Q: The target is a DUF7683 domain-containing protein from Treponema: MTRCIRYFDKISEEYVGMYELPTTISLNDLIEFLGARVPEYDPMLYYCYEIYITDRPFYERILNINLDFDKYDYFLECDA

The starting nanobody, numbered sequentially along its chain, is: QLQLVESGGGLVQPGGSLRLSCEASGFTFSNLKMYWYRQAPGKQRELVAFIKPDDATLYADSVKGRFTISRDNAKNTVYLQMNSLRPEDTAIYYCVTHIRRSGTFTTYWGKGTPVTVSS

Predicted complex (target, then binder):
């Protein structure tokens, strides 16, 4: 089981690519960040979670990249 | 109409087997990540398994080795084969998916199919 961030072209909605989360970021780190957005039935974050522009500081810091919310939509996802 | 419909639930004895089905209509099914969740009386809903479009699967620890999730894209259907059933598997089983559209996504839950494991 791994977690990643997948992104899609905002206009065409086609899949563009993905970033793997660093091994230094734990499930608890993600739960702490997401807070109330985690529904009670998904404590392991198996669901998909939208990444909003207000989330930029967190994700850019842990990925050490710049995100482009004008061009892409980003989602936190759980892989098998 | 976007719809998920579960079937195959029922009453079964411990050690028995059931096969659940979930037909997804109105979706581009081959692109969907499909989940099975369950909710036992008095408990929170919990993941049972999921299957990705590339057929990669994940199982909850409580069902590993007993349950198998699979999909048939030609029939727009996801399955849950449940073997060696135990009383603690008694729950309503839900089929779930997400559709991403226009920068957000919508979660769809089926109506549920009840499973009772008792002697």
């Amino acid at each position: 089981m791994t977690r990643c961030i997948r992104y899609f072209d905002k206009i065409s909605e086609e899949y563009v690519g993905m970033y793997e989360l660093p091994t230094t970021i734990s499930l608890n780190d993600l739960i702490e960040f997401l807070g109330a957005r985690v529904p009670e039935y998904d404590p392991m974050l198996y669901y998909c979670y939208e990444i909003y522009i207000t989330d930029r500081p967190f994700y850019e810091r842990i990925l050490n990249i710049n995100l482009d919310f004008d061009k892409y939509d980003y989602f936190l996802e759980c892989d098998a | 109409q976007l719809q998920l419909v579960e079937s195959g639930g029922g009453l079964v004895q411990p050690g028995g087997s059931l096969r659940l089905s979930c037909e997804a209509s109105g979706f581009t099914f081959s692109n969907l990540k499909m989940y099975w969740y369950r909710q036992a009386p008095g408990k929170q809903r919990e993941l049972v398994a999921f299957i990705k479009p590339d057929d990669a699967t994940l199982y909850a620890d409580s069902v590993k080795g007993r349950f198998t999730i699979s999909r048939d894209n030609a029939k727009n259907t996801v399955y849950l084969q449940m073997n060696s059933l135990r009383p603690e598997d008694t729950a309503i089983y839900y089929c779930v998916t997400h559709i991403r559209r226009s920068g957000t996504f919508t979660t769809y839950w089926g109506k549920g199919t009840p499973v009772t494991v008792s002697s």

A: All structures and changes in binding described here are predictions, not measurements.

Q: What does R100Y do in the binder's CDR3?

A: The predicted effect is neutral. Tyrosine keeps arginine's contacts with target Phe8, Glu13 and Phe75, trading a hydrogen bond to the Glu13 backbone for one to Asp73. The start remains the reference, the best design so far.

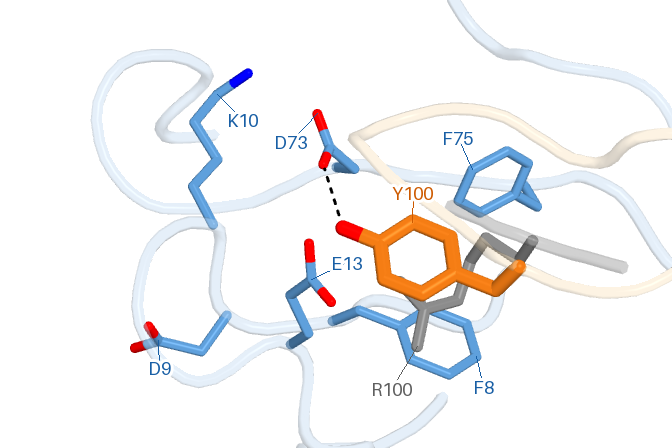
R100Y near target Phe8, Glu13, Asp73 and Phe75, with the old side chain gray, the new one orange and target residues blue. Here and below, any dashes link polar atoms that lie close in one sampled model; only those that persist from model to model count as bonds in the text.

Q: How about Y35I+L58V+G103S, one substitution in each CDR?

A: This is expected to hurt badly. In the reference, Tyr35 rests against target Tyr47, Leu58 meets target Met1 and Tyr46, and the Gly103 backbone hydrogen-bonds to target Asp73. The candidate has no reliable placement, and no single substitution can be blamed.

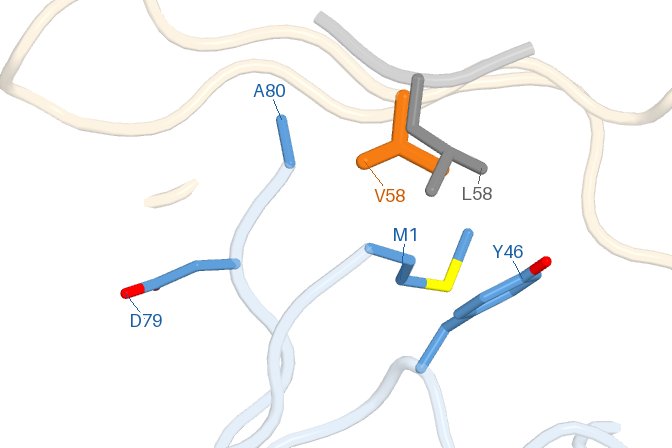
L58V near target Met1 and Tyr46.

Q: And L58D alone, in CDR2?

A: The predicted effect is strongly negative. The binding geometry becomes uncertain, but a charged carboxylate probably suits target Met1 and Tyr46 much less than leucine's hydrocarbon does.

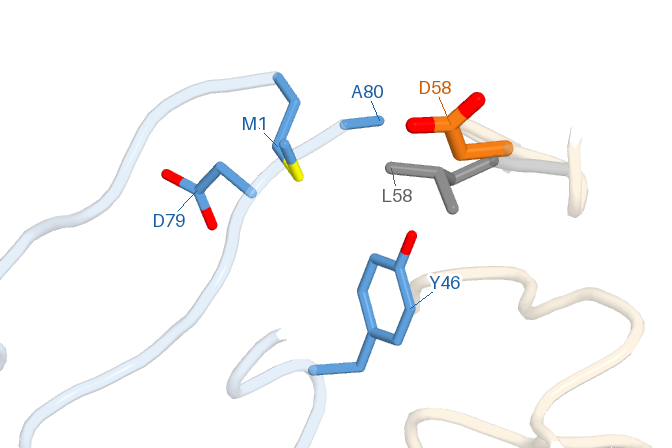
L58D laid onto the reference pose, near target Met1 and Tyr46.

Q: What about L58G?

A: It too is expected to hurt greatly, leaving no dependable pose. Glycine adds no charge, so the likely cost is lost packing against target Met1 and Tyr46, perhaps with a looser backbone.

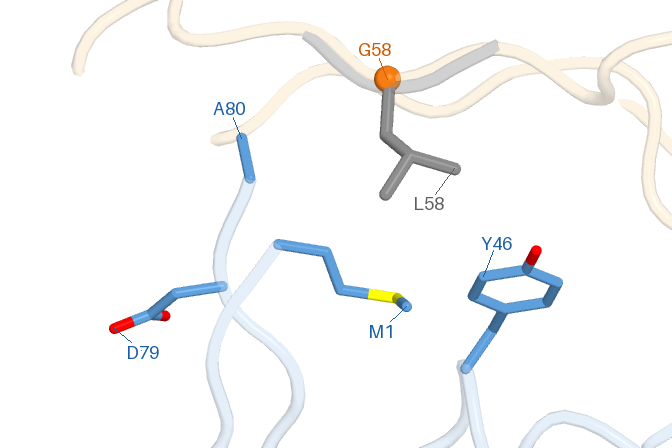
L58G laid onto the reference pose, beside target Met1 and Tyr46.

Q: How does A56M+R100L fare?

A: Its predicted effect is negative. Ala56 in CDR2 only grazes target Ala80, while Arg100 lies against target Phe8, Glu13 and Phe75. Leucine cannot make arginine's side-chain hydrogen bond, but the new contacts are uncertain and either substitution could be responsible.

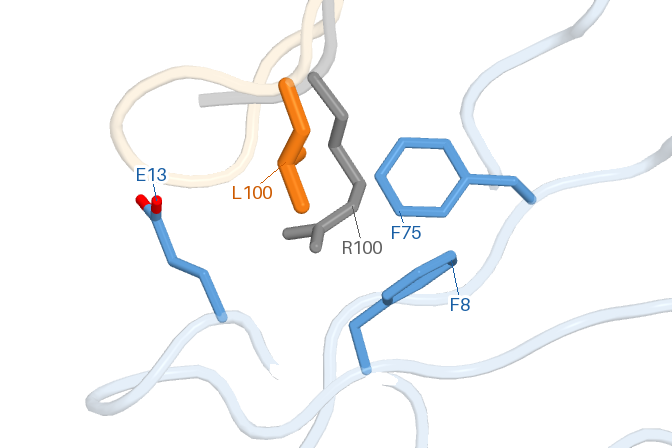
R100L near target Phe8, Glu13 and Phe75.

Q: What happens with F50P+R101Y+T107Y?

A: The combination is expected to hurt severely. Phe50 in CDR2 normally covers target Tyr46, Cys78 and Ala80; in CDR3, Arg101 skims target Glu13 and Thr107 meets target Tyr47. Proline removes an aromatic ring and may distort the strand, though no trustworthy pose shows which change matters.

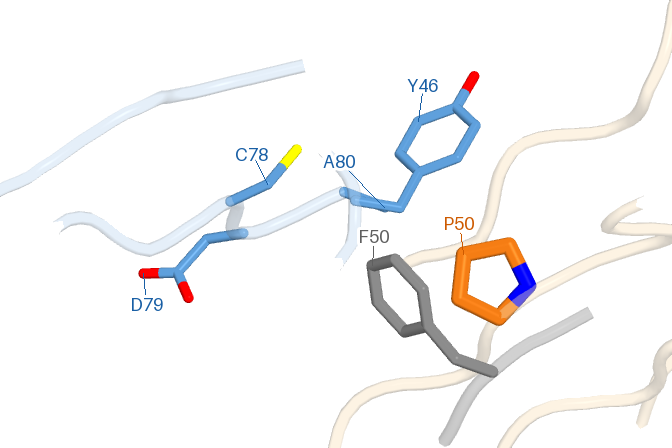
F50P near target Tyr46, Cys78 and Ala80.

Q: What does L58V do by itself?

A: The predicted effect is negative, though milder than with aspartate or glycine. Its placement is unsure, but valine, nonpolar yet shorter, plausibly replaces only part of leucine's contact with target Met1 and Tyr46.

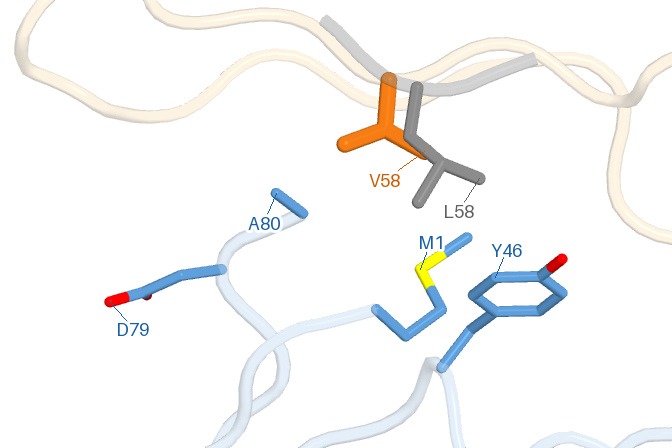
L58V beside target Met1, Tyr46, Asp79 and Ala80.

Q: And F50H+F105E?

A: A large negative effect is predicted, with the complex unresolved. Both phenylalanines give way to polar residues, one by target Tyr46, the other by target Cys48, Glu50 and Phe75. Lost nonpolar contact and repulsion from Glu50 may both contribute.

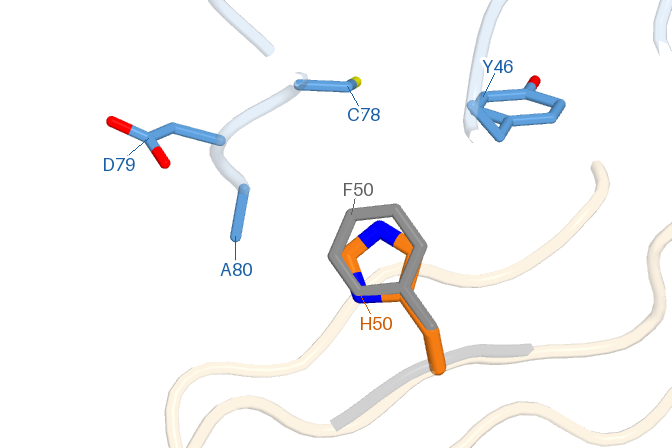
F50H laid onto the reference pose, near target Tyr46, Cys78 and Ala80.

Q: What about Y35R in CDR1?

A: It is expected to hurt a great deal. No clear pose emerges, but a flexible, charged arginine presumably replaces the ring against target Tyr47 poorly.

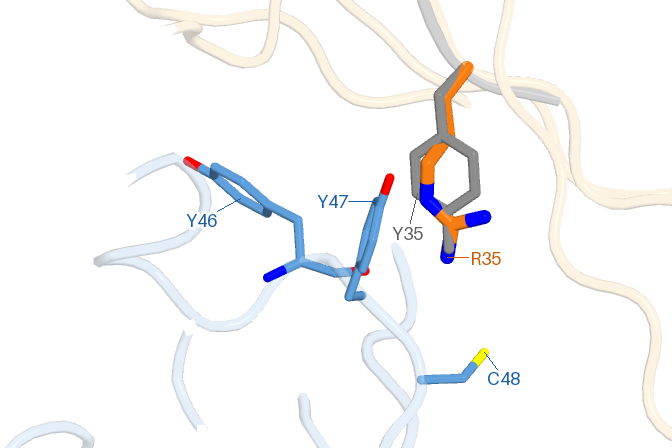
Y35R laid onto the reference pose, near target Tyr47.

Q: How does S102G in CDR3 compare?

A: It is expected to help, and becomes the reference. The backbone hydrogen bond to target Glu13 persists, and binder Thr104 gains contact with target Glu50. Glycine may let the loop settle differently.

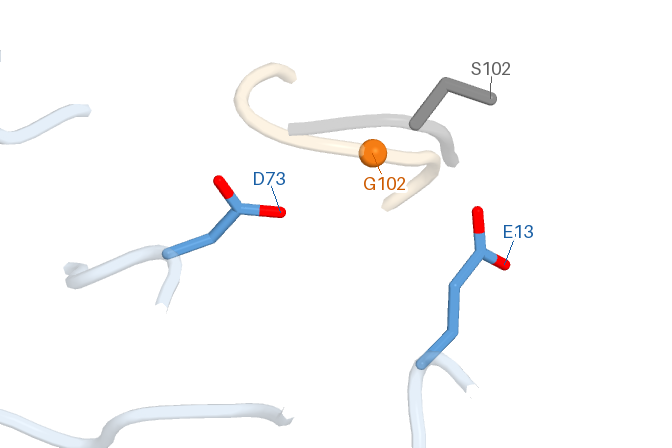
S102G near target Glu13 and Asp73.

Q: And next door, G103R?

A: The predicted effect is strongly negative. The backbone hydrogen bond to target Asp73 disappears, and arginine only brushes the surface. Binder Thr104 also loses target Glu50, and binder Phe105 loses target Tyr47, suggesting that the bulk displaces the loop.

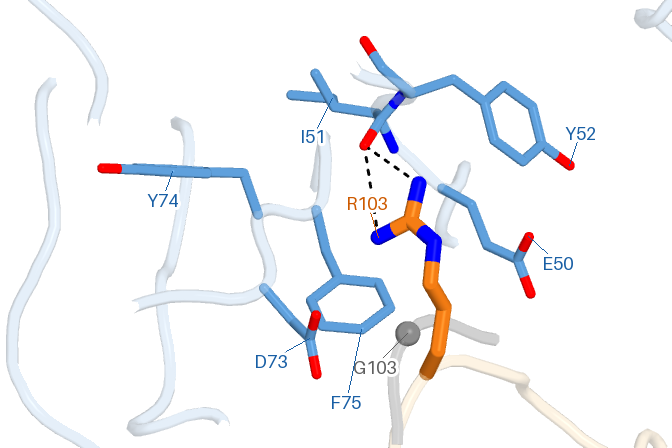
G103R near target Glu50, Tyr52, Asp73 and Phe75.

Q: What comes of T57I+G102S+F105A?

A: The predicted effect is positive, making this the reference. Binder residue 57 still just grazes target Ala80, and the restored Ser102 keeps the bond to target Glu13. Ala105 gives up target Tyr47 and Tyr49 but retains Cys48, Glu50 and Phe75, making a backbone hydrogen bond to Glu50 as binder Thr104 loses its own bond there. These contacts do not clearly explain the gain.

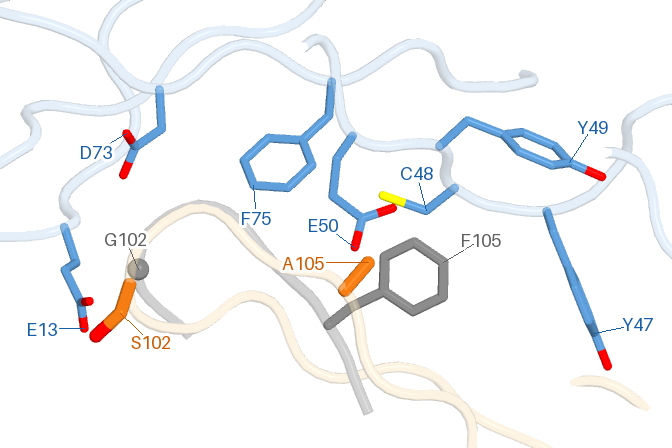
F105A and G102S near target Glu13, Cys48, Glu50 and Phe75.

Q: What about K52D+I57T in CDR2?

A: The pair is expected to help and is carried forward. Asp52 hydrogen-bonds to the backbone of target Ala80, which the restored Thr57 hardly reaches. Lysine's unfavorable proximity to target Arg6 goes, but its salt bridge with target Asp79 becomes a like-charge pairing, and binder Phe50 loses target Cys78. The gains may outweigh those costs, though neither substitution is isolated.

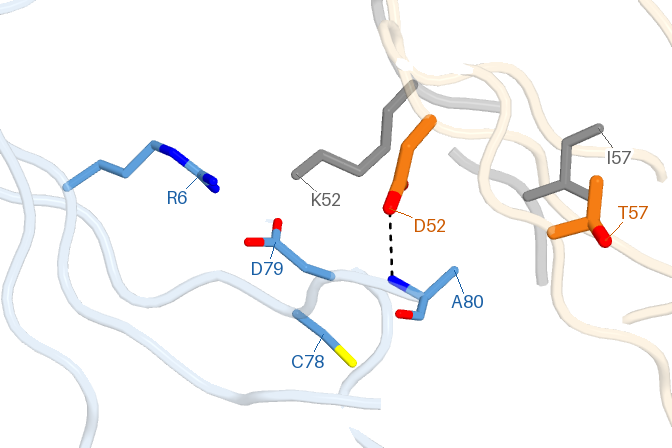
K52D and I57T near target Arg6, Asp79 and Ala80.

Q: And A105V?

A: A positive effect is predicted, so this candidate becomes the reference. Alanine by now contacts target Cys48 and Phe75; valine adds packing against Glu50 and keeps the backbone bond to it, although binder Thr104 loses its contact there. A little more nonpolar bulk seems to fill the site better.

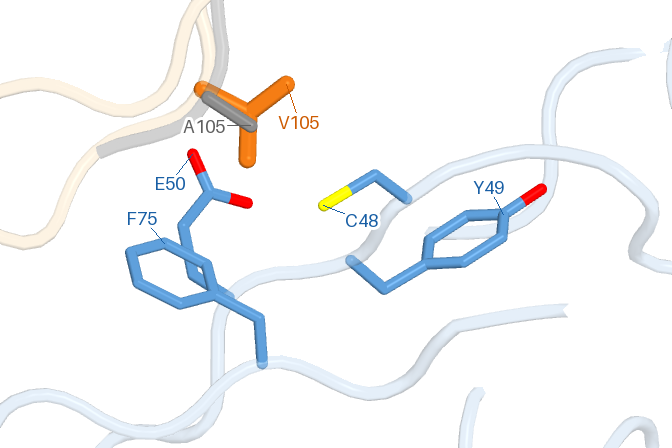
A105V near target Cys48, Glu50 and Phe75.

Q: What does R101K do?

A: Predicted binding is essentially unchanged, and the reference stays. Lysine forms a salt bridge with target Glu13, which arginine only skims. The cost of shedding water may cancel the attraction.

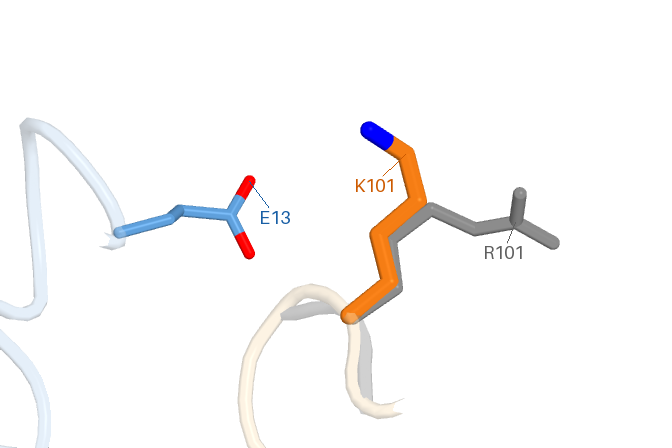
R101K near target Glu13.

Q: How about Y35I alone?

A: It is expected to hurt. Isoleucine still touches target Tyr47, but probably matches that ring less well than tyrosine's flat face does.

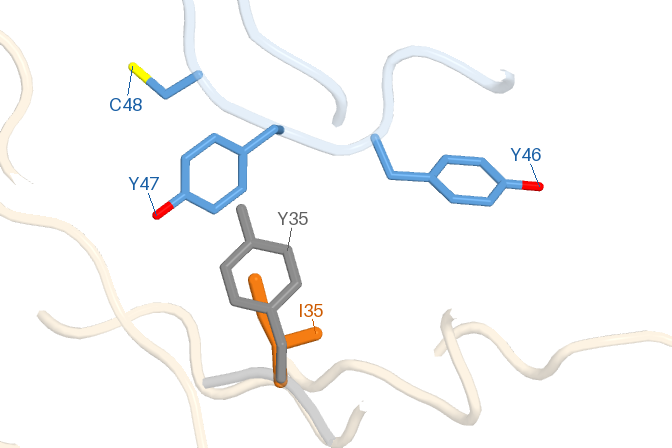
Y35I near target Tyr46, Tyr47 and Cys48.

Q: And V105K?

A: The predicted effect is strongly negative, with no credible binding geometry. Although target Glu50 offers an opposite charge, lysine is probably too long and polar for valine's place against target Cys48 and Phe75.

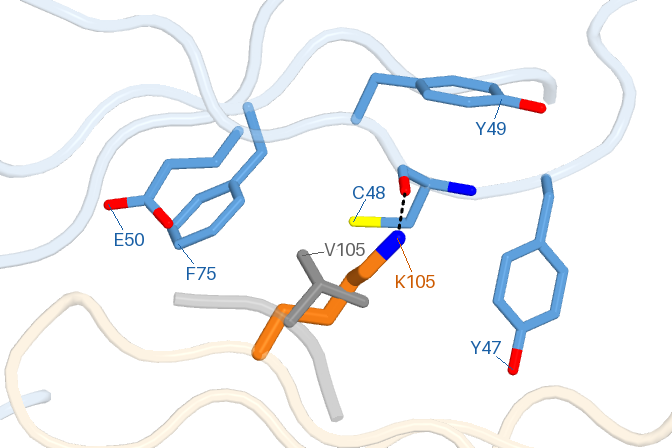
V105K near target Cys48, Glu50 and Phe75.

Q: What happens with D52F+A56K+G103M?

A: This candidate is expected to hurt considerably. Phe52 lies against target Asp79 and Ala80, and Met103 against target Tyr52 and Asp73, but both positions lose their hydrogen bonds. Lys56 makes less contact with target Ala80 than alanine does. A new salt bridge from binder Arg101 to target Glu13 apparently cannot compensate.

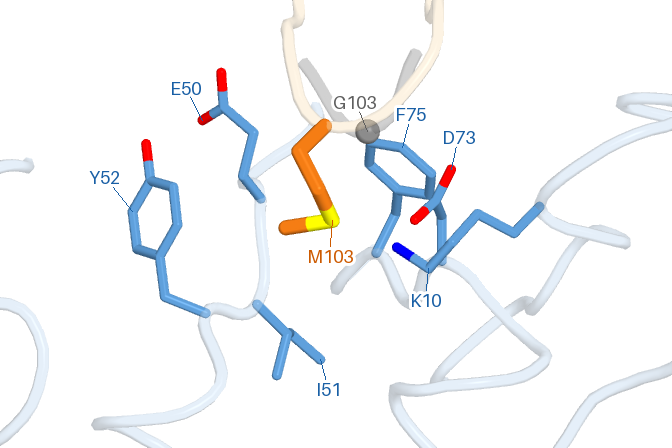
G103M near target Tyr52 and Asp73.

Q: And Y35W+V105M?

A: A large negative effect is predicted. Trp35 still meets target Tyr47, Met105 exchanges target Phe75 for Tyr47, and binder Lys33 loses its hydrogen bond to the target Tyr46 backbone. The larger side chains may crowd this region, though their effects cannot be separated.

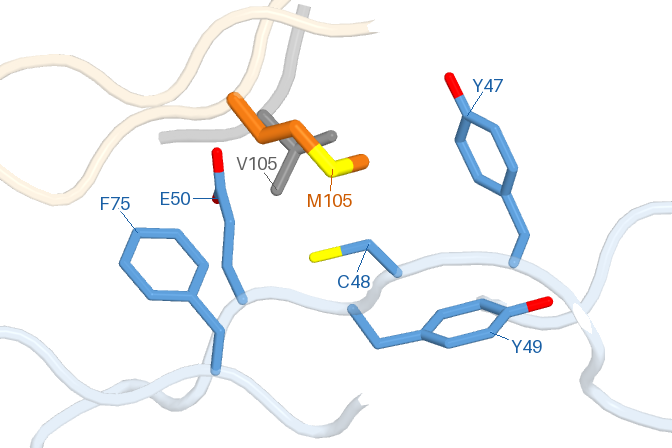
V105M near target Tyr47, Cys48, Glu50 and Phe75.

Q: Which candidate is best overall?

A: The one produced by A105V, which differs from the start by K52D+F105V and is predicted to bind far better, in a confidently modelled complex: QLQLVESGGGLVQPGGSLRLSCEASGFTFSNLKMYWYRQAPGKQRELVAFIDPDDATLYADSVKGRFTISRDNAKNTVYLQMNSLRPEDTAIYYCVTHIRRSGTVTTYWGKGTPVTVSS

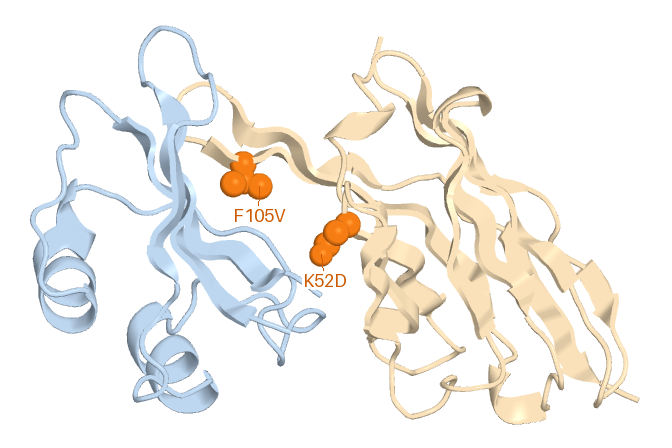
The final complex, with the target pale blue, the binder pale orange and side chains that differ from the start as orange spheres.

Q: What does this target want from a binder?

A: The predictions favor nonpolar and aromatic cover for its loop tyrosines. Binder Leu47, Phe50 and Leu58 surround target Tyr46; binder Tyr35, His98 and Thr107 meet target Tyr47; and framework Tyr37, Arg45 and Trp109, never varied here, contact target Tyr41. Leucine is preferred at 58 over valine, glycine or aspartate, and tyrosine at 35 over isoleucine or arginine.

In CDR3, they favor backbone hydrogen bonds from 102, 103 and 105 to target Glu13, Asp73 and Glu50, with glycine at 103 and a compact nonpolar valine at 105. Position 100 accepts arginine or tyrosine, and 101 arginine or lysine. In CDR2, the favored design has Asp52 bonding to the target Ala80 backbone.

The predictions argue against charge at binder positions 35, 58 and 105, bulk at 103, and, less certainly because it only changes in combinations, replacing Phe50.